The target is the bacterial glycine cleavage system H protein.

Target sequence: MTTYYSEDHEWITVEGDTATLGITKHAADQLGEVVFIEQQDSGEEFEKGGEIGVIESVKAASEIYAPLDGEITEVNEDLADNPSALNEDPEGAAWIYKIKLSDSSQLEDLMDLDGYKALIG

Starting minibinder sequence: QDPITVIVQYIQRKHRRFVDGVDRELRSLGMSEEDIKLVKRAIKEPFRAFMRRLIRLLREIQARQ

In silico complex, binder last:
């Protein structure tokens, strides 16, 4: 299992042709108290850079962008009832989607943790 | 607790009960699982758009404080 990061503050943990996707702790901290998340349904296909969700906090909105091409295979339904989980454990329990990758070569465009740490300073 | 959080949680709780009720009624009428999913999606999609707009309005109102 390998975790990659995007410039839009998404993490993706890959195992084979499937992956789990969420937002980083940095992104969650910048948002503040999360009150709502707009998630797409399983079966929806998406392209790299496409908007696949929106997180609303008491002070801001943040779009979730697809870090690569794929299809949503599972949605974390707990987040609809408990969006504050994104503040508590954004990189663990508050995963947003499980996805199937359509082109794993796109992982080459993403950062590892050290690259992401350099990005957020 | 932030007023936005209170209001949003209240509305989401009511919406969940509404959707659960629709699901129950459609099953009692013998509707297929596939068709029930379509009806529930038709309810949930506008609700998500509504919540996004409502939250953004509530933030604007709060900012006037």
């Amino acid at each position: 299992m390998t975790t990659y990061y995007s410039e839009d503050h998404e993490w993706i943990t890959v195992e084979g042709d499937t992956a789990t996707l969420g937002i980083t702790k940095h992104a969650a901290d910048q948002l503040g108290e999360v009150v709502f998340i707009e998630q797409q349904d399983s079966g929806e296909e998406f392209e790299k850079g496409g908007e696949i969700g929106v997180i609303e906090s008491v002070k801001a909105a943040s779009e979730i962008y697809a870090p690569l091409d794929g299809e949503i295979t599972e949605v974390n339904e707990d987040l609809a009832d408990n969006p504050s989980a994104l503040n508590e454990d954004p990189e663990g329990a508050a995963w947003i989607y499980k996805i199937k990758l359509s082109d794993s070569s796109q992982l080459e465009d993403l950062m590892d943790l050290d690259g992401y740490k350099a990005l957020i300073g | 607790q932030d007023p936005i959080t209170v209001i949003v949680q209240y509305i989401q709780r009511k919406h969940r009960r509404f959707v659960d009720g629709v699901d129950r009624e459609l099953r009692s009428l013998g509707m297929s699982e596939e068709d029930i999913k379509l009806v529930k999606r038709a309810i949930k999609e506008p609700f998500r758009a509504f919540m996004r707009r409502l939250i953004r309005l509530l933030r604007e109102i709060q900012a006037r404080q």

All the structures and effects on binding described here were predicted computationally, and none was measured.

## Trial 1: Position 12

Changing the binder's Q to E at position 12 was predicted to impair binding, so the starting design remained the running best. Q12, in the first helix, had rested against target F36 and hydrogen-bonded to the backbone of target A80. The mutant could not be placed reliably, but its new negative charge may have been unwelcome near target D81.

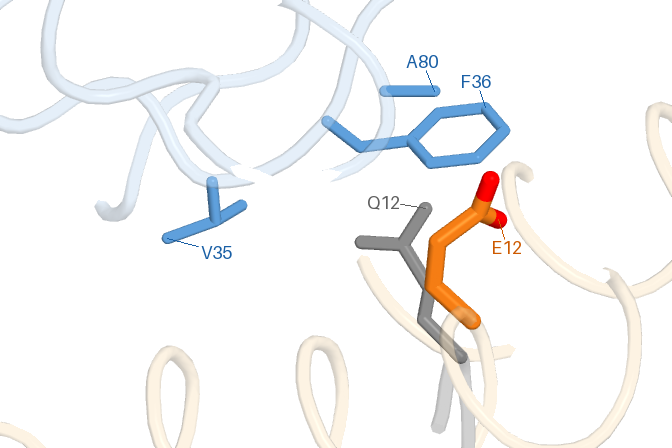
Q to E at position 12 near target V35, F36 and A80, with the old side chain in gray, the new one in orange and target residues in blue. Dashes in these pictures mark polar contacts in a single prediction; only those that persist from model to model count as bonds in the text.

## Trial 2: Positions 12 and 52

Together, Q to I at position 12 and R to K at position 52 were predicted to improve binding greatly, and both were carried forward. I12 gave up the hydrogen bond to target A80 and only grazed the surface. In the binder's second helix, R52 had formed salt bridges with target E38, E51, E56 and E63, whereas K52 paired with E38 alone and still leaned on target V54. These contacts do not explain the gain, and neither mutation can be credited separately.

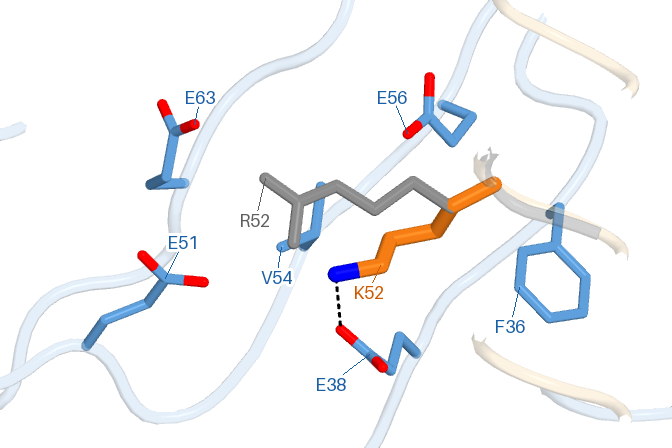
R to K at position 52, with target E38, E51, V54, E56 and E63.

## Trial 3: Positions 2 and 41

D to Y at position 2 and R to Y at position 41 impaired predicted binding relative to the new running best. D2, in the binder's opening loop, had touched target V58, but Y2 found no lasting partner. R41 had formed a salt bridge with target D41, which the uncharged tyrosine only brushed. Either loss could have contributed.

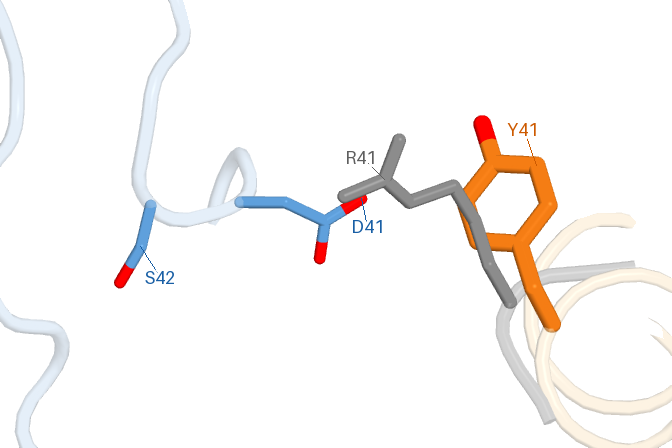
R to Y at position 41, beside target D41 and S42.

## Trial 4: Positions 48 and 59

The next pair, R to L at position 48 and R to V at position 59, was predicted to impair binding severely. R48 had lain against target F36 and E38, hydrogen-bonded to the Q39 backbone and formed a salt bridge with D41. R59 had paired with target E56 and bonded to the backbones of S57 and A60. No reliable pose emerged, plausibly because hydrocarbon side chains can supply none of those polar interactions.

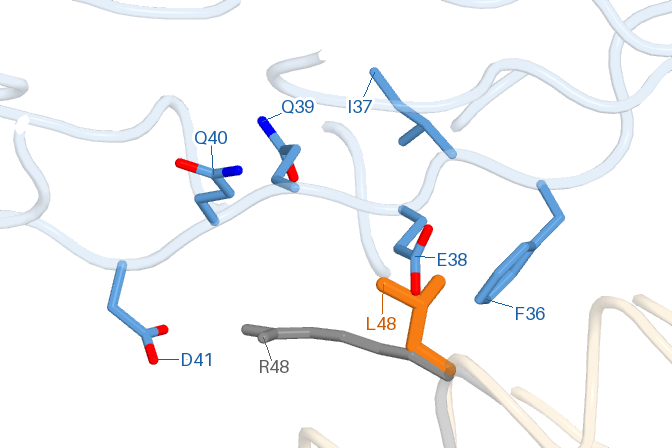
R to L at position 48, overlaid on the earlier design's pose near target F36, E38, Q39 and D41.

## Trial 5: Positions 1 and 16

With Q to S at position 1 and R to P at position 16, predicted binding was strongly impaired. Q1 had only skimmed target E33, while R16 had made a salt bridge with target D81. Neither replacement held a steady contact. Binder R41 also lost its bridge to target D41, although K52 gained contact with target F36. Proline is the likelier culprit, since it removes a charge and tends to disrupt helices, but it was not tested alone.

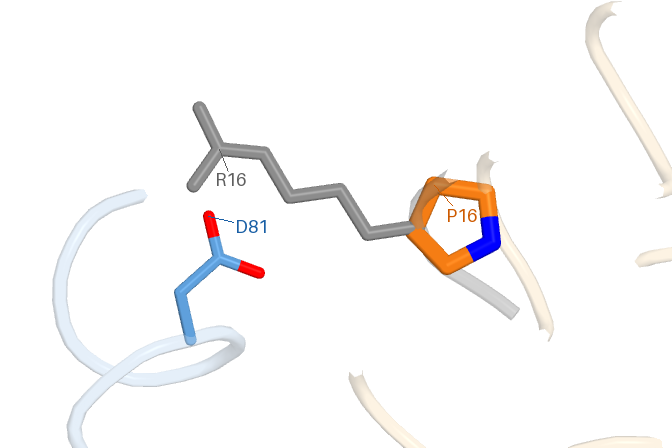
R to P at position 16, next to target D81.

## Trial 6: Position 5

A single mutation, T to N at position 5, was predicted to impair binding. Both side chains hydrogen-bonded to target E33 and sat against E33 and V35, so the contacts offer no clear explanation. Threonine's methyl group may suit the valine better, or asparagine may be less comfortable in the binder's first helix.

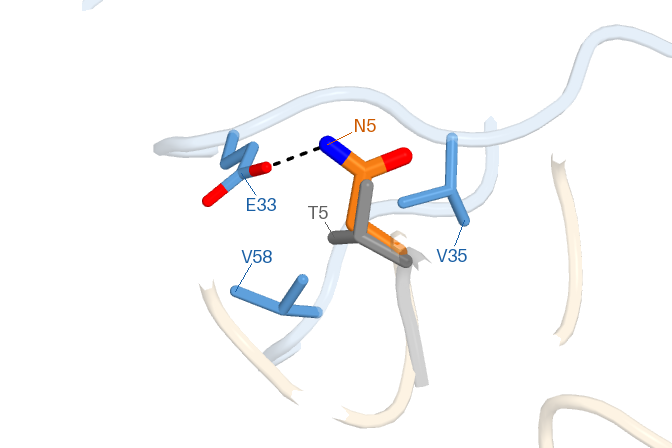
T to N at position 5, with target E33, V35 and V58.

## Trial 7: Positions 16 and 56

Combining R to M at position 16 with R to K at position 56 sharply impaired predicted binding. The binder's R16 had formed a salt bridge with target D81, and its R56 another with target E56. Methionine removes a positive charge, while lysine keeps one on a shorter side chain. Both pairings may have suffered, but the modelled complex was too uncertain to tell.

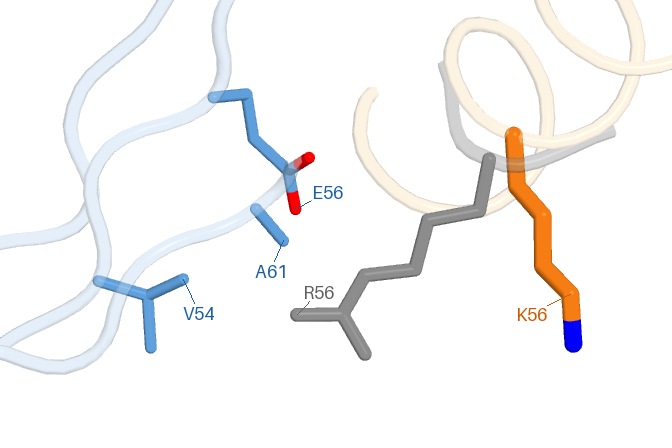
R to K at position 56, near target V54, E56 and A61.

## Trial 8: Position 51

On its own, M to W at position 51 was predicted to impair binding greatly. M51 had nestled against target F36 from the second helix, and the mutant had no dependable placement. A flexible methionine can mould itself to an aromatic ring, whereas the large, rigid tryptophan probably needed more room than this site offered.

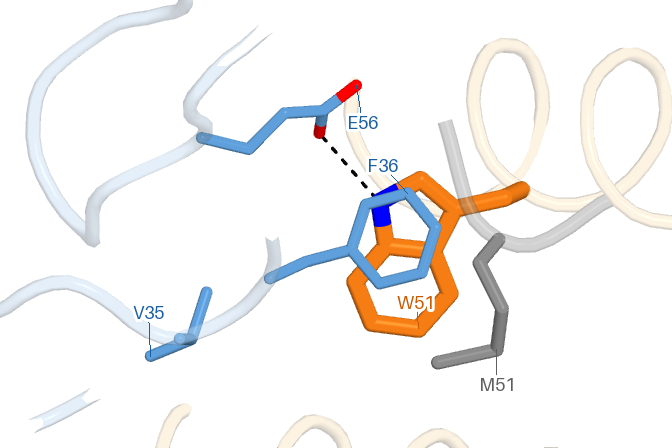
M to W at position 51, with target V35, F36 and E56.

## Trial 9: Positions 16 and 48

R to K at position 16 came with R to E at position 48, and the pair was predicted to impair binding heavily. The variant gave no trustworthy pose. E48 reversed the charge of a residue that had touched target E38 and D41, making repulsion a reasonable guess. K16 stayed positive, but it may not have reproduced arginine's salt bridge to target D81.

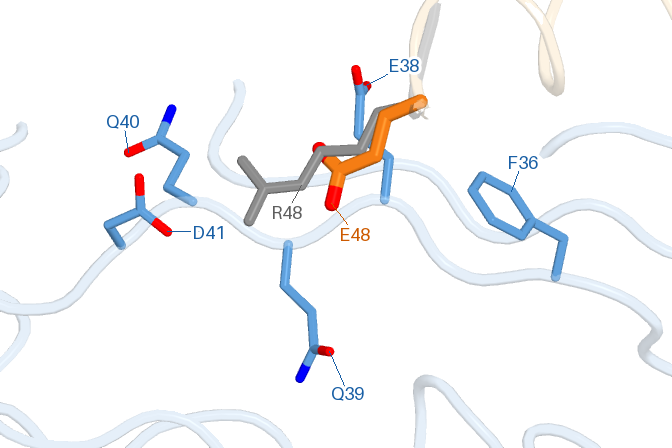
R to E at position 48, superimposed on the earlier design's pose beside target E38, Q39 and D41.

## Trial 10: Positions 49 and 59

Mutating A to T at position 49 and R to F at position 59 badly impaired predicted binding. A49 had no stable contact to lose, while R59 had paired with target E56 and lain along V58, K59 and A60. The new arrangement was uncertain. Phenylalanine's lack of charge and hydrogen-bond donors is a plausible cause, though the branched threonine could also have unsettled the second helix.

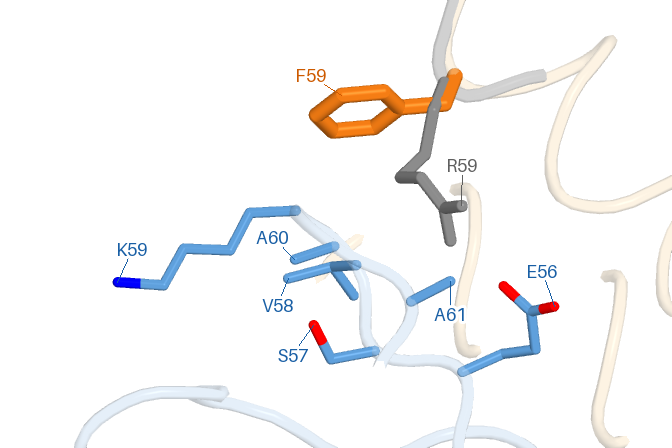
R to F at position 59, laid onto the earlier design's pose alongside target E56 through A61.

## Trial 11: Positions 12 and 52

I to L at position 12, paired with K to T at position 52, was predicted to impair binding. L12 settled against target F36, which I12 had only grazed. Meanwhile, T52 made a hydrogen bond to target E38 in place of lysine's salt bridge and its packing against E38 and V54. The loss of length and charge at position 52 may have outweighed any benefit from leucine.

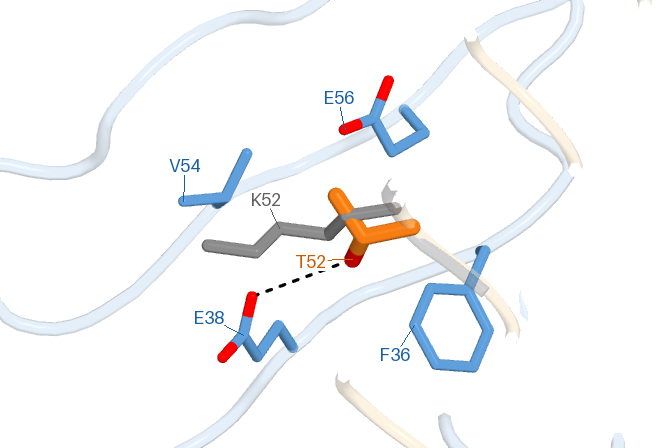
K to T at position 52, with target F36, E38, V54 and E56.

## Trial 12: Positions 2 and 48

For D to F at position 2 and R to P at position 48, the prediction was severely impaired binding. F2 lost the contact with target V58. P48 still touched target F36 and E38, but lacked the bonds to Q39 and D41. Elsewhere, binder R41 lost its salt bridge to target D41, and binder R56 its packing against target E56. Such scattered losses would fit a proline distorting the second helix.

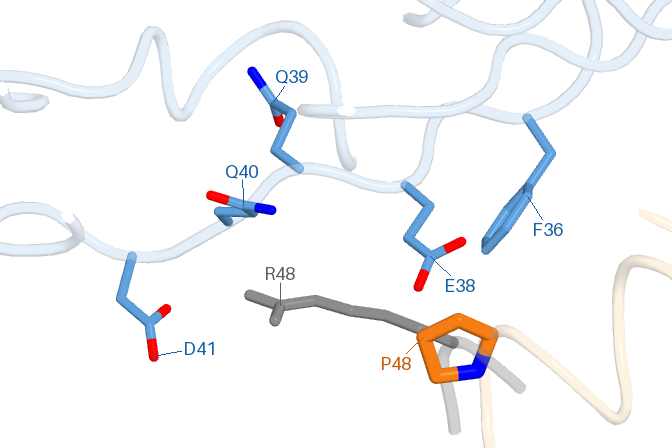
R to P at position 48, near target F36, E38, Q39 and D41.

## Trial 13: Positions 16 and 52

R to K at position 16 and K to M at position 52 were predicted to impair binding by a wide margin. The original residues had formed salt bridges with target D81 and E38, respectively, and the variant could not be positioned with confidence. Neutral methionine cannot keep the bridge to E38. However, K16 also appeared in trial 9, so that seemingly mild swap cannot be assumed harmless.

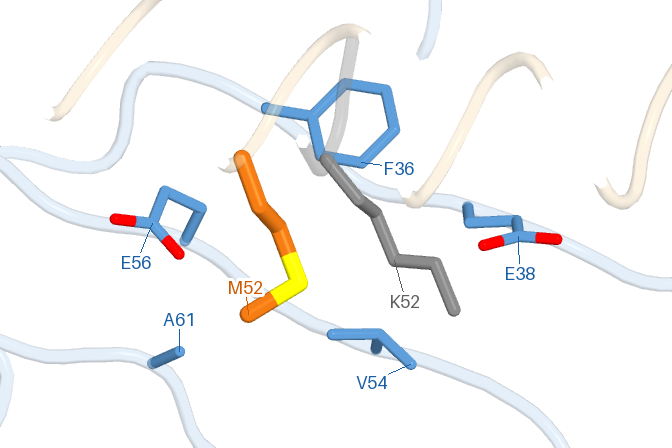
K to M at position 52, beside target F36, E38, V54 and E56.

## Trial 14: Positions 41 and 47

Changing R to Q at position 41 and F to Y at position 47 improved predicted binding, and this variant became the running best. Y47 rested against target F36, which F47 had scarcely reached. Q41 hydrogen-bonded to target D41, while binder K44 took over the salt bridge and binder E45 no longer sat close to that like-charged aspartate. Binder I12 also gained contact with target P83, and R48 came away from target F36.

Closer aromatic packing and a better arrangement of charges could each have helped, and the trial did not separate them.

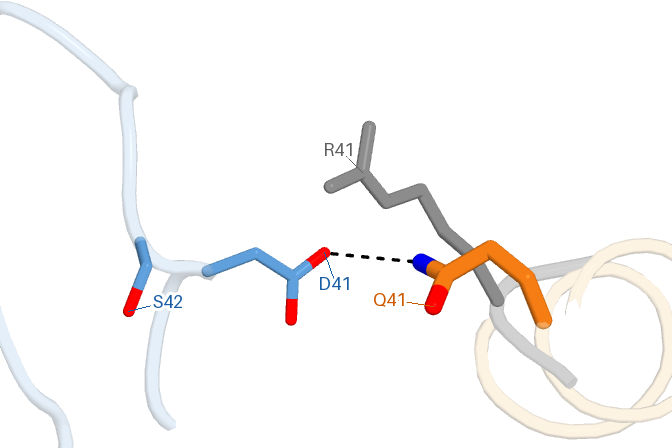
R to Q at position 41, with target D41 and S42.

## Trial 15: Positions 2 and 59

D to I at position 2 plus R to W at position 59 was predicted to impair binding strongly. I2 lost touch with target V58. W59 spread across target V58 through A61 and hydrogen-bonded to the backbones of S57 and V58, but the salt bridge to E56 was gone.

Although binder R16 gained packing against target D81, R48 lost its bridge to target D41, and binder K52 and R56 stopped packing against target E38 and E56, respectively. The bulky ring may have compromised the fit of the rest of the helix.

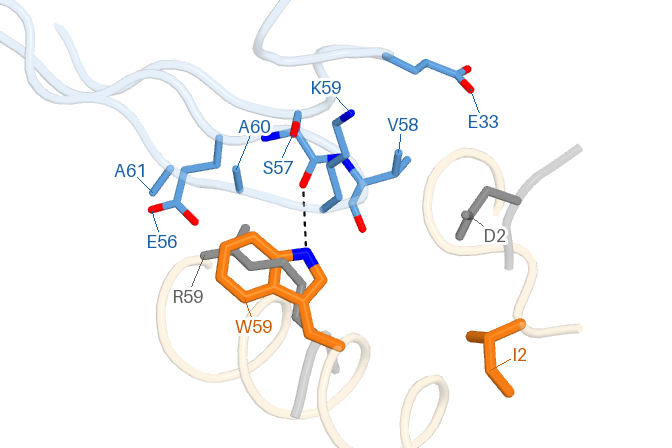
R to W at position 59 and D to I at position 2, with target E33 and E56 through A61.

## Trial 16: Position 48

Made alone, R to N at position 48 was predicted to improve binding, and it joined the running best. N48 stayed against target E38 but gave up the hydrogen bond to the Q39 backbone and the salt bridge to D41. Binder K44, already paired with target D41, picked up that backbone bond, and binder K52 gained packing against target V54 and E56.

The smaller residue may have let its neighbours settle once K44 could do arginine's job. Earlier replacements at position 48 each came with a second mutation and preceded the K44 bridge, so they had not shown that arginine was essential.

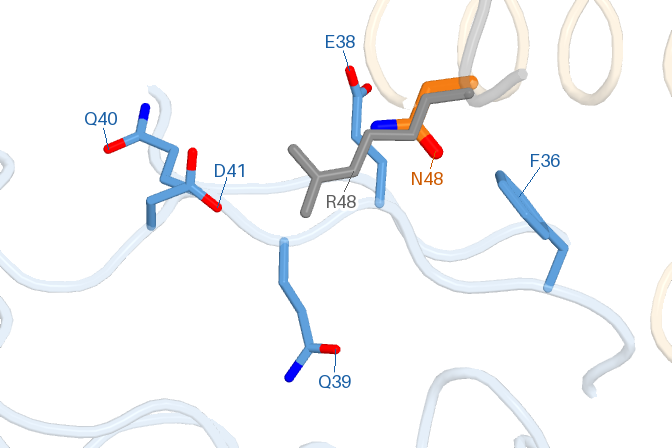
R to N at position 48, near target F36, E38, Q39 and D41.

## Trial 17: Positions 12 and 59

Pairing I to L at position 12 with R to S at position 59 impaired predicted binding, and neither was kept. L12 retained contact with target P83 and traded D81 for F36. The short S59 made only a hydrogen bond to the backbone of target V58, giving up arginine's salt bridge to E56 and its contacts from S57 through A60. Binder R56 also stopped packing against target E56. The losses around position 59 seem the likelier cause, though leucine may have contributed.

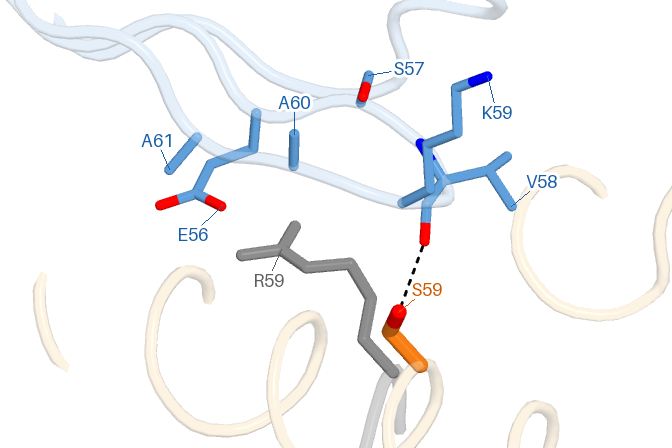
R to S at position 59, alongside target E56 through A61.

## The overall best design

The design from trial 16 finished on top and was predicted to bind far better than the start. It carried Q to I at position 12, R to Q at position 41, F to Y at position 47, R to N at position 48 and R to K at position 52.

Final sequence: QDPITVIVQYIIRKHRRFVDGVDRELRSLGMSEEDIKLVKQAIKEPYNAFMKRLIRLLREIQARQ

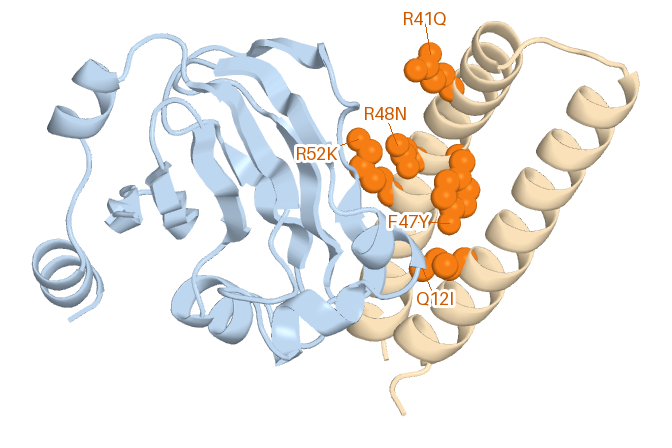
The whole final complex, with the target in pale blue, the binder in pale orange and side chains that differ from the start as orange spheres.

## What this target wants from a binder

The predictions favored a snug hydrophobic centre, with binder V8, Y47, M51 and I55 covering target V35 and F36. Around it, binder D2 and I4 met target V58, T5 hydrogen-bonded to target E33, and I12 lay against target D81 and P83.

They also favored long, positive side chains facing the target's acidic residues: binder R16 at D81, K44 at D41, K52 at E38, and R56 and R59 at E56. R59 bonded to the target backbone as well. Every variant that replaced R16 or R59 fared worse, though each carried another mutation. More positive charge was not always better, since with K44 serving target D41, the best design had neutral amides at positions 41 and 48.

The clearest things to avoid, each predicted to impair binding alone, were glutamate at position 12, asparagine at position 5 and especially tryptophan at position 51. Paired mutations also argued against proline in either helix, an acid at position 48, a neutral residue at position 52 and large hydrophobic side chains at position 2.